Minibinder substitutions against an LppA-like lipoprotein

The target was an LppA-like lipoprotein from Krasilnikovia cinnamomea.

Target sequence: MTRIRRRAAVIVTALTAALLTTGCDMEPTVTKQQAIERVAQRAQESFAQLPPGATLVKEFAQDGLPCDDGNVMVETDYNIAFSSGWPVDQTIATLAKYWESAGYKVARDDRSSPDVPELVVEHPDDGFQLGILVARGSDGTIKATLRSSSSCVKP

Starting binder sequence: MTNEEIARKVLEMMENSLRKFRETEDEEDKEKAAQAILKLFRWLKNRYPGAIKNEEAAEEFEELYGKMRDDPTEEELEDVIELYKKAFGLN

Predicted complex (target, then binder):
Amino acid sequence: MTRIRRRAAVIVTALTAALLTTGCDMEPTVTKQQAIERVAQRAQESFAQLPPGATLVKEFAQDGLPCDDGNVMVETDYNIAFSSGWPVDQTIATLAKYWESAGYKVARDDRSSPDVPELVVEHPDDGFQLGILVARGSDGTIKATLRSSSSCVKP
Amino acid sequence: MTNEEIARKVLEMMENSLRKFRETEDEEDKEKAAQAILKLFRWLKNRYPGAIKNEEAAEEFEELYGKMRDDPTEEELEDVIELYKKAFGLN
């Protein structure tokens, strides 16, 4: 019993000491400028998974969305225009497969929505999100939004 | 920041976008301003769902969003901002 308690205390002490000794190599916080670049890069990497013939048009860009503690969120949304009857499920399924393989986890799954099917994923390392919303307009065209957003970052 | 403070800051951004929509003669800039209003509403609703004070108004916006994706009018954008105020209790 005494050796087990001492071994447990040493393990706890060693873990604490290891945390203290590693404090000098703290990773920098993601800045707003880094978030802008990463958000754009991840959107382009996602778009690259789609077949040729689609176009990507930036519809929304904000680098000052308010969040807690005076920090900001960065978001860029792109319209993906399709010139043909591209199946909704194929677009979302392609991106879902890619995002899973790239290490993203599902954050919100509204793919069964009859009006506005949407999938949102989040990267576990930085909390940044990607989203794909695909819906049909009244004229029968398929309209899609690719959303890329940060977590709360330093301004 | 409280949810209300965030919602009021986003409202200011939406109202700035409506002003840009009214003032610009460039159709691309008009479209970007219109999309900003719609996307800011949707952003707050999805990012801070606890800020919603009127679920019926938030649901009404989702129905309108599906219809408004193409070339919303100034009146439609004004209606969206009023619906936003109702959804988040800012009236």

All structures and binding effects were predicted from computer-generated interfaces, and none was measured.

1. Ala36→Met changed a residue in the binder's second helix that rested against target Phe60. The substitution is best thought of as a downgrade to predicted binding, and it was not kept. Met36 still lay against Phe60, but binder Leu40 no longer did, suggesting that the longer side chain crowded a neighbour off the ring.

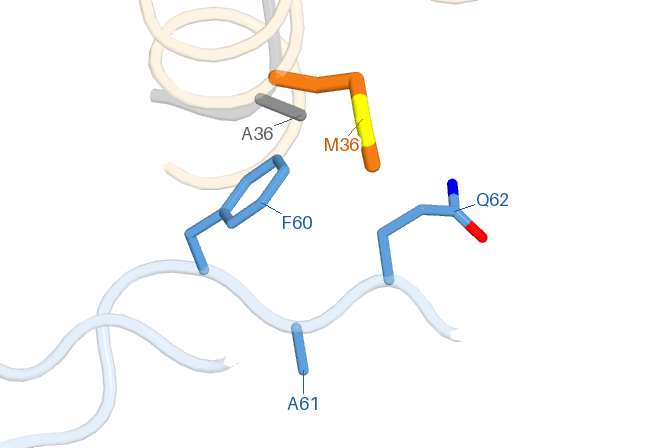
Ala36→Met beside target Phe60, Ala61 and Gln62, with the old side chain in gray, the new one in orange and target residues in blue. Here and below, any dashes link polar atoms that lie close in one sampled model; the text follows the consensus of the predictions, so the two can differ.

2. Tyr48→Trp enlarged a binder loop residue that only grazed target Pro66, Cys67 and Asp68. Taken on its own, it appeared to disfavor modelled binding and was set aside. Trp48 packed against target Cys67, so the contacts did not explain the decline.

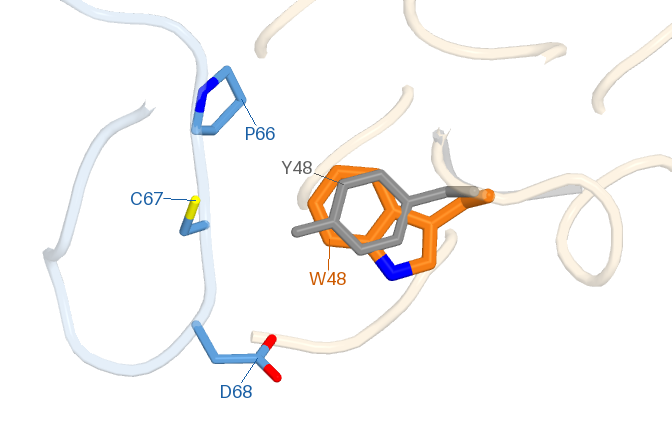
Tyr48→Trp with target Pro66, Cys67 and Asp68.

3. Arg47→Lys and Tyr65→Leu came together. Arg47, in helix 2, lay against target Met73, while Tyr65, in helix 3, brushed target Leu133. This variant was dropped, with far worse predicted binding. No reliable pose emerged. Keeping a positive charge at 47 was not enough in this pair, though either substitution could have been responsible.

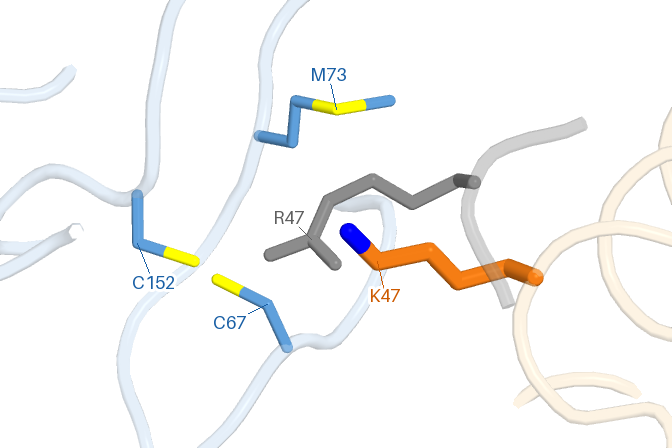
Arg47→Lys with target Cys67, Met73 and Cys152.

4. Lys45→Arg was paired with Arg69→Thr. Lys45, in helix 2, had no stable target contact, and Arg69, in a loop, hydrogen-bonded to the backbone of target Ala135. The pair amounted to an upgrade to predicted binding and became the parent sequence. Arg45 formed a salt bridge with target Asp110, despite sitting near the positive target Arg108, and Thr69 packed against target Asp139. Binder Asn46 and Arg47 also gained hydrogen bonds, to target Arg108 and the Gly127 backbone respectively. A better-anchored helix 2 may explain the gain, but neither substitution was tested alone.

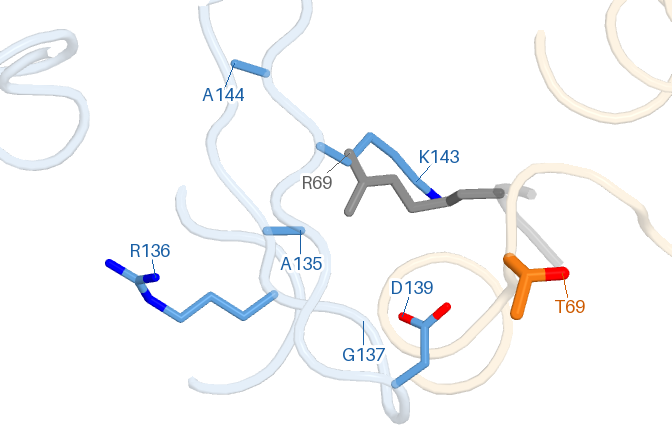
Arg69→Thr with target Ala135, Arg136, Gly137, Asp139 and Lys143.

5. Asn46→Leu replaced a helix 2 amide that hydrogen-bonded to target Arg108, Gln129 and Arg147. By itself, it appeared to disfavor predicted binding strongly and was discarded. Leu46 made only glancing contacts, and binder Arg45 lost its salt bridge to target Asp110. Leucine is close to asparagine in size but has no side-chain hydrogen-bonding groups, which probably made it a poor match for this polar patch.

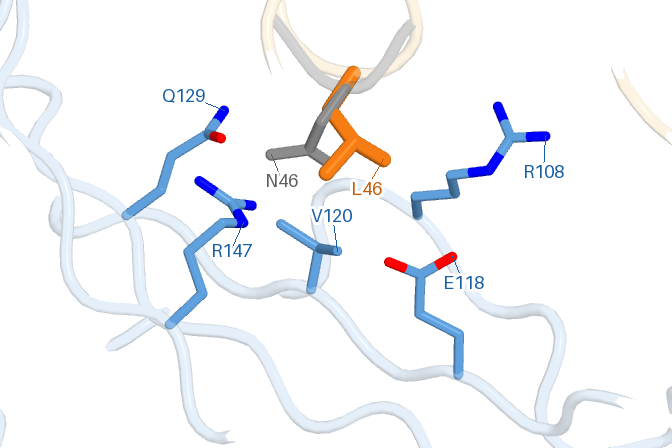
Asn46→Leu with target Arg108, Glu118, Gln129 and Arg147.

6. Arg47→Asn shortened a well-connected side chain. In the parent sequence, Arg47 lay along target Met73 and Gln129, formed a salt bridge with Glu122, and hydrogen-bonded to the backbones of Gly127 and Ser150. The variant was rejected, as it was expected to bind far worse. It had no dependable pose. Asparagine can donate hydrogen bonds, but presumably lacked the reach and charge to serve all these partners.

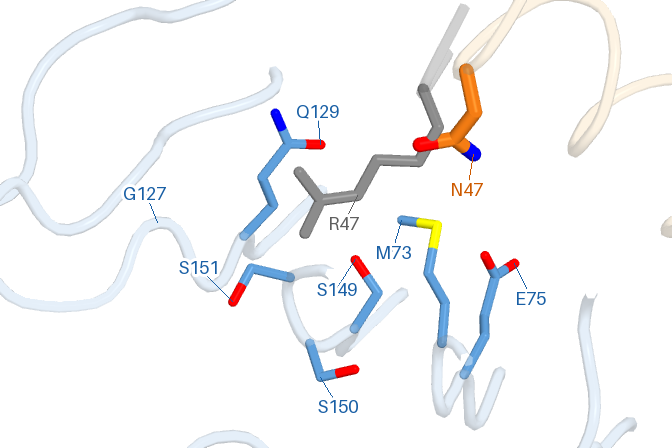
Arg47→Asn with target Met73, Gly127, Gln129 and Ser150.

7. Glu62→Ser altered a helix 3 residue in faint contact with target Asp115 and Val116. It counted as a large downgrade to computed binding and was not retained. Ser62 still grazed Val116, while binder Arg42 swapped its salt bridge from target Glu118 to Asp77, and binder Met13 left target Gln62. The local contacts explained little, so the effect may have been indirect, perhaps through serine's weaker preference for helices.

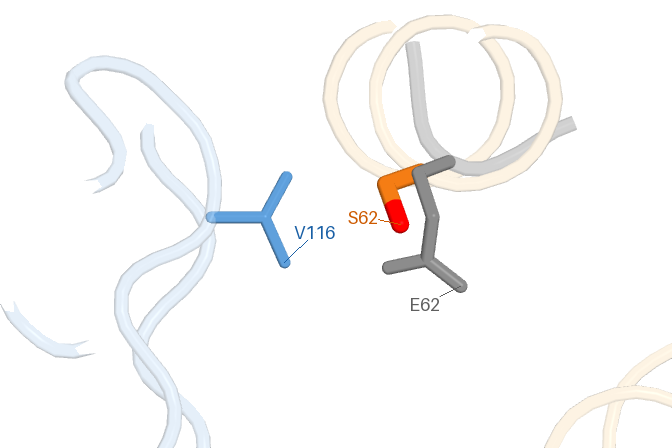
Glu62→Ser with target Val116.

8. Arg47→Leu put a hydrophobic side chain where arginine contacted target Met73, Gln129, Glu122 and the Gly127 and Ser150 backbones. Alone, it appeared to disfavor modelled binding heavily, and the parent sequence stayed. The complex could not be placed with confidence. Leucine might imitate part of arginine's hydrocarbon stem, but could supply neither its salt bridge nor its hydrogen bonds.

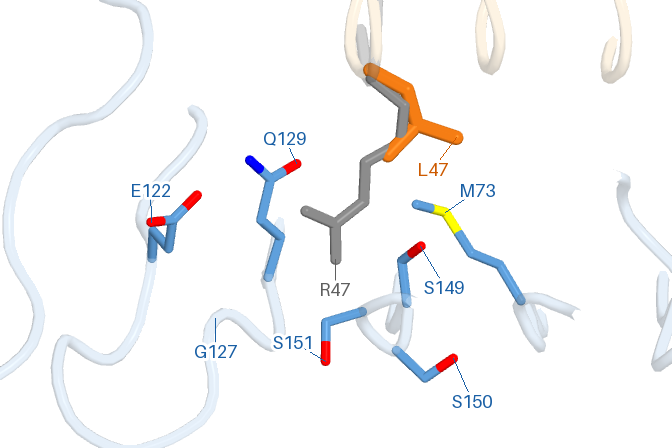
Arg47→Leu, laid onto the parent's pose, with target Met73, Glu122, Gly127, Gln129 and Ser150.

9. Ala36→Glu and Met68→Asp introduced acids at positions that lightly touched target Phe60 and Lys143 respectively, the latter from a binder loop. The variant was dropped for much weaker predicted binding. Glu36 packed against Phe60 and hydrogen-bonded to target Gln62, and Asp68 formed a salt bridge with Lys143. However, the pose shifted, and binder Gln35 and Lys39 lost packing against target Glu59 and Asp77. The new polar contacts may have come at the expense of the overall fit.

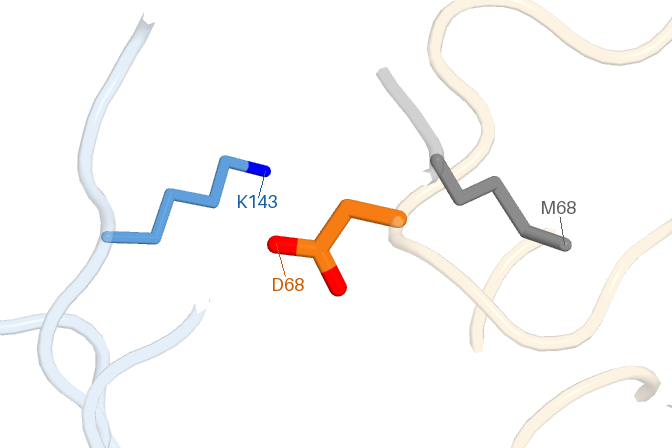
Met68→Asp with target Lys143.

10. Trp43→Arg replaced a helix 2 ring that rested on target Leu65, Pro66, Met73 and Glu75. This was a large downgrade to predicted binding and was not carried forward. Arg43 kept Leu65 and formed a salt bridge with Glu75, but lost Pro66 and Met73. Binder Val10 also came away from target Pro66. A flexible, charged chain probably covered this largely hydrophobic patch less well than a ring.

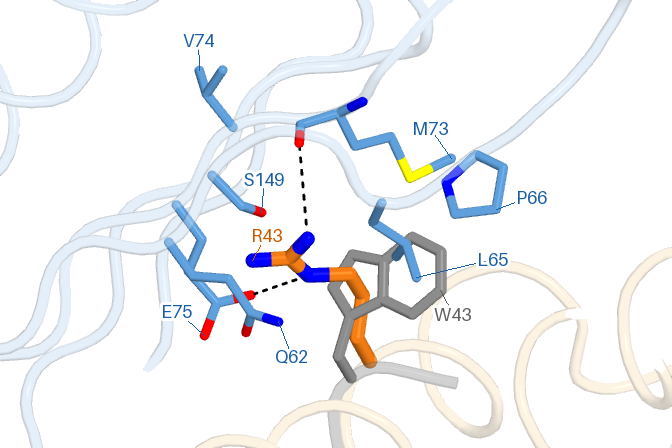
Trp43→Arg with target Leu65, Pro66, Met73 and Glu75.

11. Arg47→Ser left a small hydroxyl in place of the side chain spanning target Met73, Gln129, Glu122, Gly127 and Ser150. In isolation, it appeared to disfavor computed binding severely and was discarded. No trustworthy pose was found, as with asparagine and leucine. That small polar and hydrophobic replacements fared alike suggested a need for arginine's length and charged tip together.

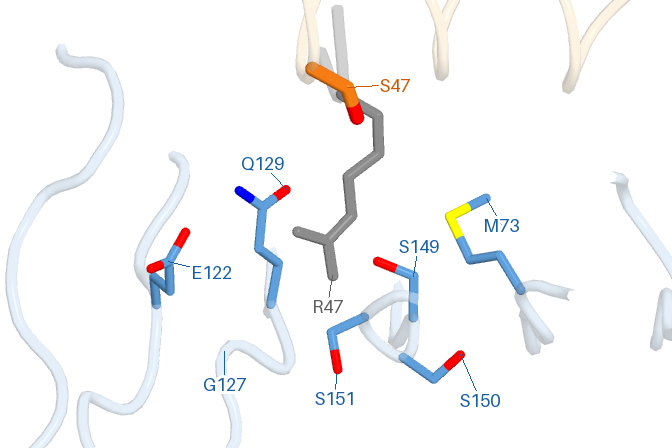
Arg47→Ser with target Met73, Glu122, Gly127, Gln129 and Ser150.

12. Arg42→Gln neutralised a helix 2 residue that formed a salt bridge with target Glu118 but sat near the like charge of target Arg108. The variant was dropped, being predicted to bind far worse. Gln42 found no lasting partner, and binder Lys39 and Arg45 lost their salt bridges to target Glu59 and Asp110. The attraction to Glu118 apparently outweighed any repulsion and may have steadied the helix.

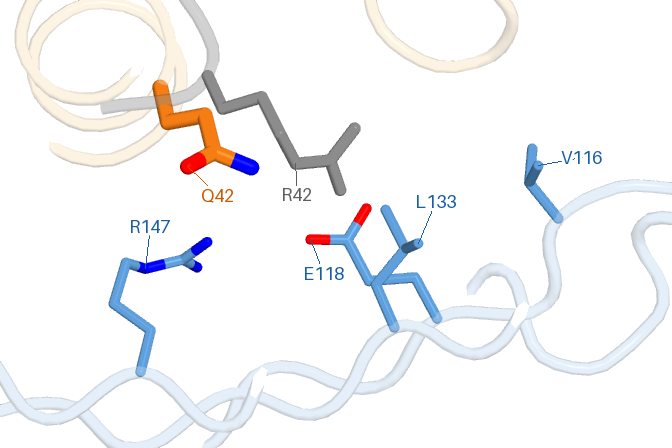
Arg42→Gln with target Val116, Glu118, Leu133 and Arg147.

13. Arg47→Tyr came with Tyr65→Phe. Arg47 held its network around target Met73, Gln129 and Glu122, while Tyr65 packed against target Val116 and Lys143 and hydrogen-bonded to the latter through its backbone. Together they were a large downgrade to modelled binding, and neither was kept. Tyr47 preserved the packing and hydrogen-bonded to target Ser149, but lost the salt bridge and backbone hydrogen bonds. Phe65 lay against target Val116 and Leu133, without the Lys143 contacts. The earlier single substitutions made position 47 a likely cause, though Phe65 may have contributed.

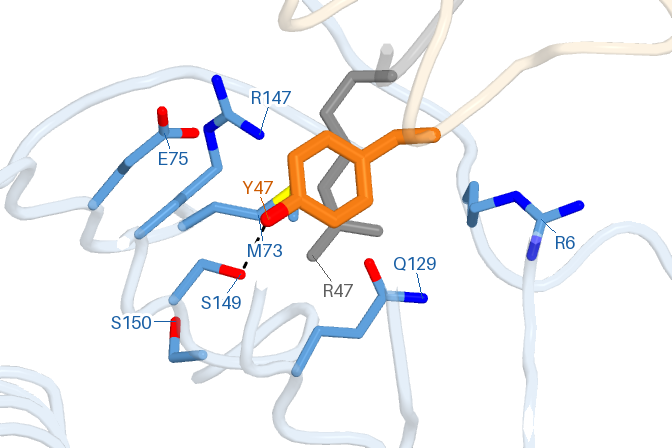
Arg47→Tyr with target Met73, Gln129, Arg147, Ser149 and Ser150.

14. Val10→Leu, in helix 1, was combined with Gln35→Ile, in helix 2. The old residues lay against target Pro66 and Glu59 respectively. Taken as a pair, they appeared to disfavor predicted binding sharply and were set aside. Both contacts survived, but binder Arg47 lost its hydrogen bonds to the target Gly127 and Ser150 backbones. Altered packing may have disturbed that distant anchor, although the blame could not be divided.

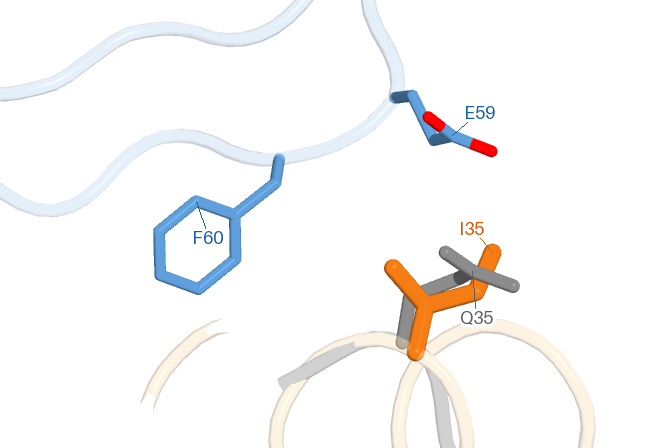
Gln35→Ile with target Glu59 and Phe60.

15. Val10→Phe placed an aromatic ring where valine met target Pro66. The variant was rejected, with far poorer expected binding. Phe10 only skimmed the proline, binder Met13 moved from target Gln62 to Pro66, and binder Gln35 and Lys39 lost their hold on target Glu59. Together with the leucine variant, this suggested little room for anything larger than valine.

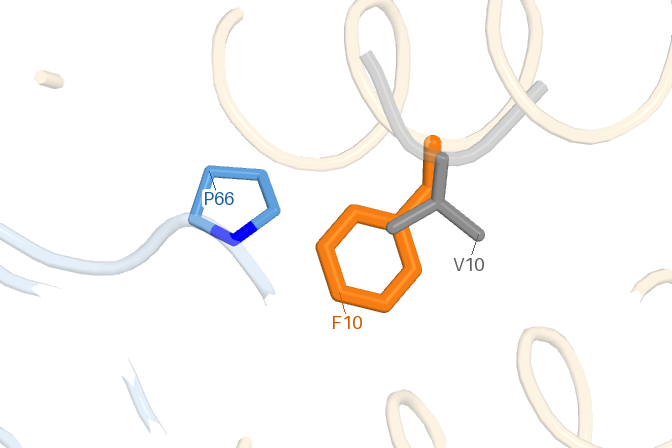
Val10→Phe with target Pro66.

16. Trp43→His put a smaller ring at the position covering target Leu65, Pro66, Met73 and Glu75. It proved an upgrade to predicted binding and joined Arg45 and Thr69 in the parent sequence. His43 kept Leu65 and Met73 and hydrogen-bonded to Glu75. Binder Met1 and Ile6 gained packing on target Cys67, and Arg42 on target Leu133, although Lys39 lost its salt bridge to target Asp77. Unlike arginine, histidine engaged Glu75 while keeping Met73, and its compactness may have let the helices settle closer.

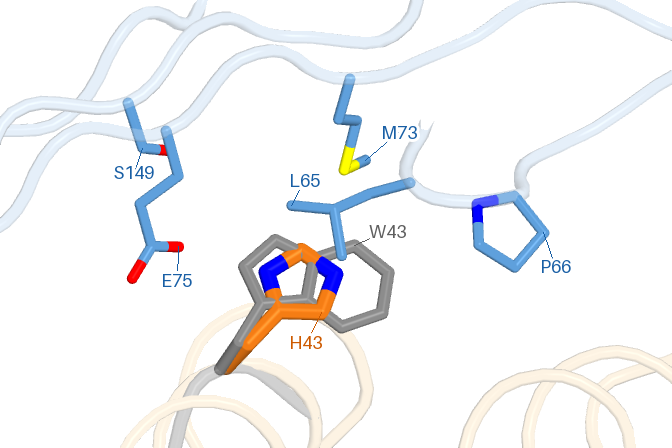
Trp43→His with target Leu65, Pro66, Met73 and Glu75.

17. Tyr65→His was paired with Thr69→Tyr. Tyr65 rested on target Val116 and Leu133, with a backbone hydrogen bond to Lys143, and Thr69 touched target Asp139. Jointly, they appeared to disfavor computed binding, and the parent sequence stood. His65 kept only Val116, while Tyr69 packed against target Ala135 and Lys143 and hydrogen-bonded to Thr145. Binder Lys67 lost its hydrogen bonds to target Ser138. The new tyrosine's contacts seemingly did not offset these losses, though neither substitution was isolated.

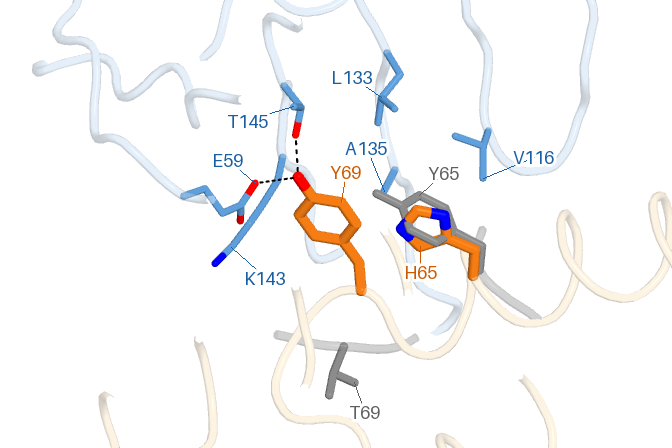
Thr69→Tyr and Tyr65→His, with the parent laid onto the new pose, beside target Val116, Leu133, Ala135, Lys143 and Thr145.

18. Lys39→Arg came with Met68→Arg. Lys39, in helix 2, formed a salt bridge with target Glu59 and packed against Phe60 and Asp77, while the Met68 backbone hydrogen-bonded to target Lys143. The variant was dropped, as its predicted binding was far worse. Arg39 turned to salt bridges with target Glu75 and Asp77, Arg68 had no stable contact, and the pose moved, taking binder Met1 and Met13 off their partners. Arg39 may have pulled the binder out of register, or Arg68 may have been repelled by Lys143.

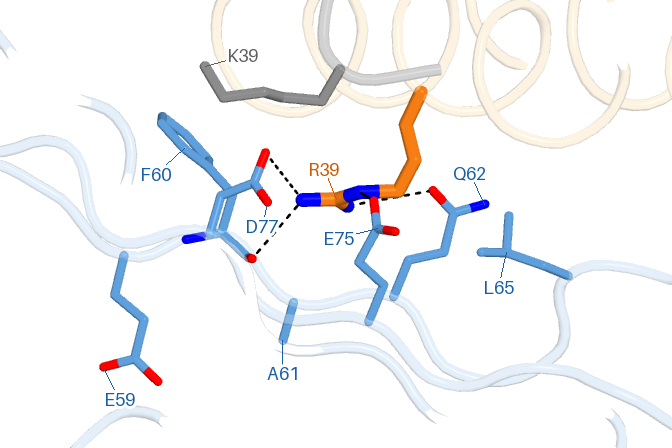
Lys39→Arg with target Glu59, Phe60, Gln62, Leu65, Glu75 and Asp77.

The best design was variant 16, carrying Trp43→His, Lys45→Arg and Arg69→Thr. Its interface was modelled with confidence, and its predicted binding was far better than that of the starting binder.

Final binder sequence: MTNEEIARKVLEMMENSLRKFRETEDEEDKEKAAQAILKLFRHLRNRYPGAIKNEEAAEEFEELYGKMTDDPTEEELEDVIELYKKAFGLN

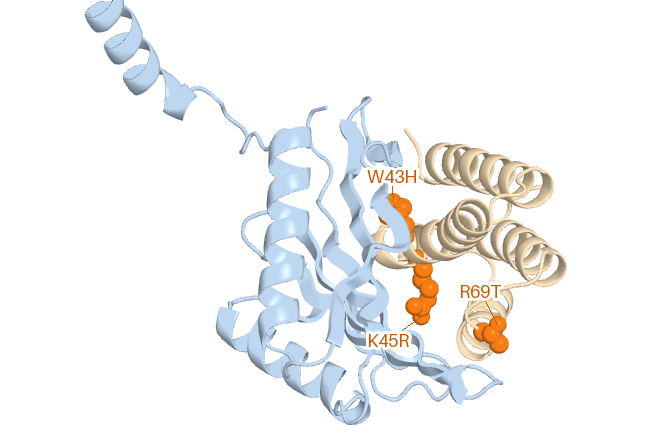
The final complex, with the target in pale blue, the binder in pale orange and side chains that differ from the start as orange spheres.

The predictions favored a binder anchored on the target's strands by helix 2. Position 47 called for arginine, packing along target Met73 and Gln129 and reaching Glu122 and nearby backbone groups. Arg42 and Arg45 supplied positive charge for target Glu118 and Asp110, and Asn46 a polar partner for target Arg108. Position 43 did best with a compact ring that could both cover target Leu65 and Met73 and hydrogen-bond to Glu75. Small side chains suited positions 10 and 36, against target Pro66 and Phe60. The best design also held Lys39 by target Glu59, Tyr65 over target Val116 and Leu133, and Thr69 by target Asp139, though these were only varied in pairs.

The predictions argued against replacing Arg47, neutralising Arg42, making position 46 hydrophobic, cutting Glu62 back to serine, and adding bulk at 10, 36 or 48. New salt bridges were no guarantee of better predicted binding when existing contacts were displaced.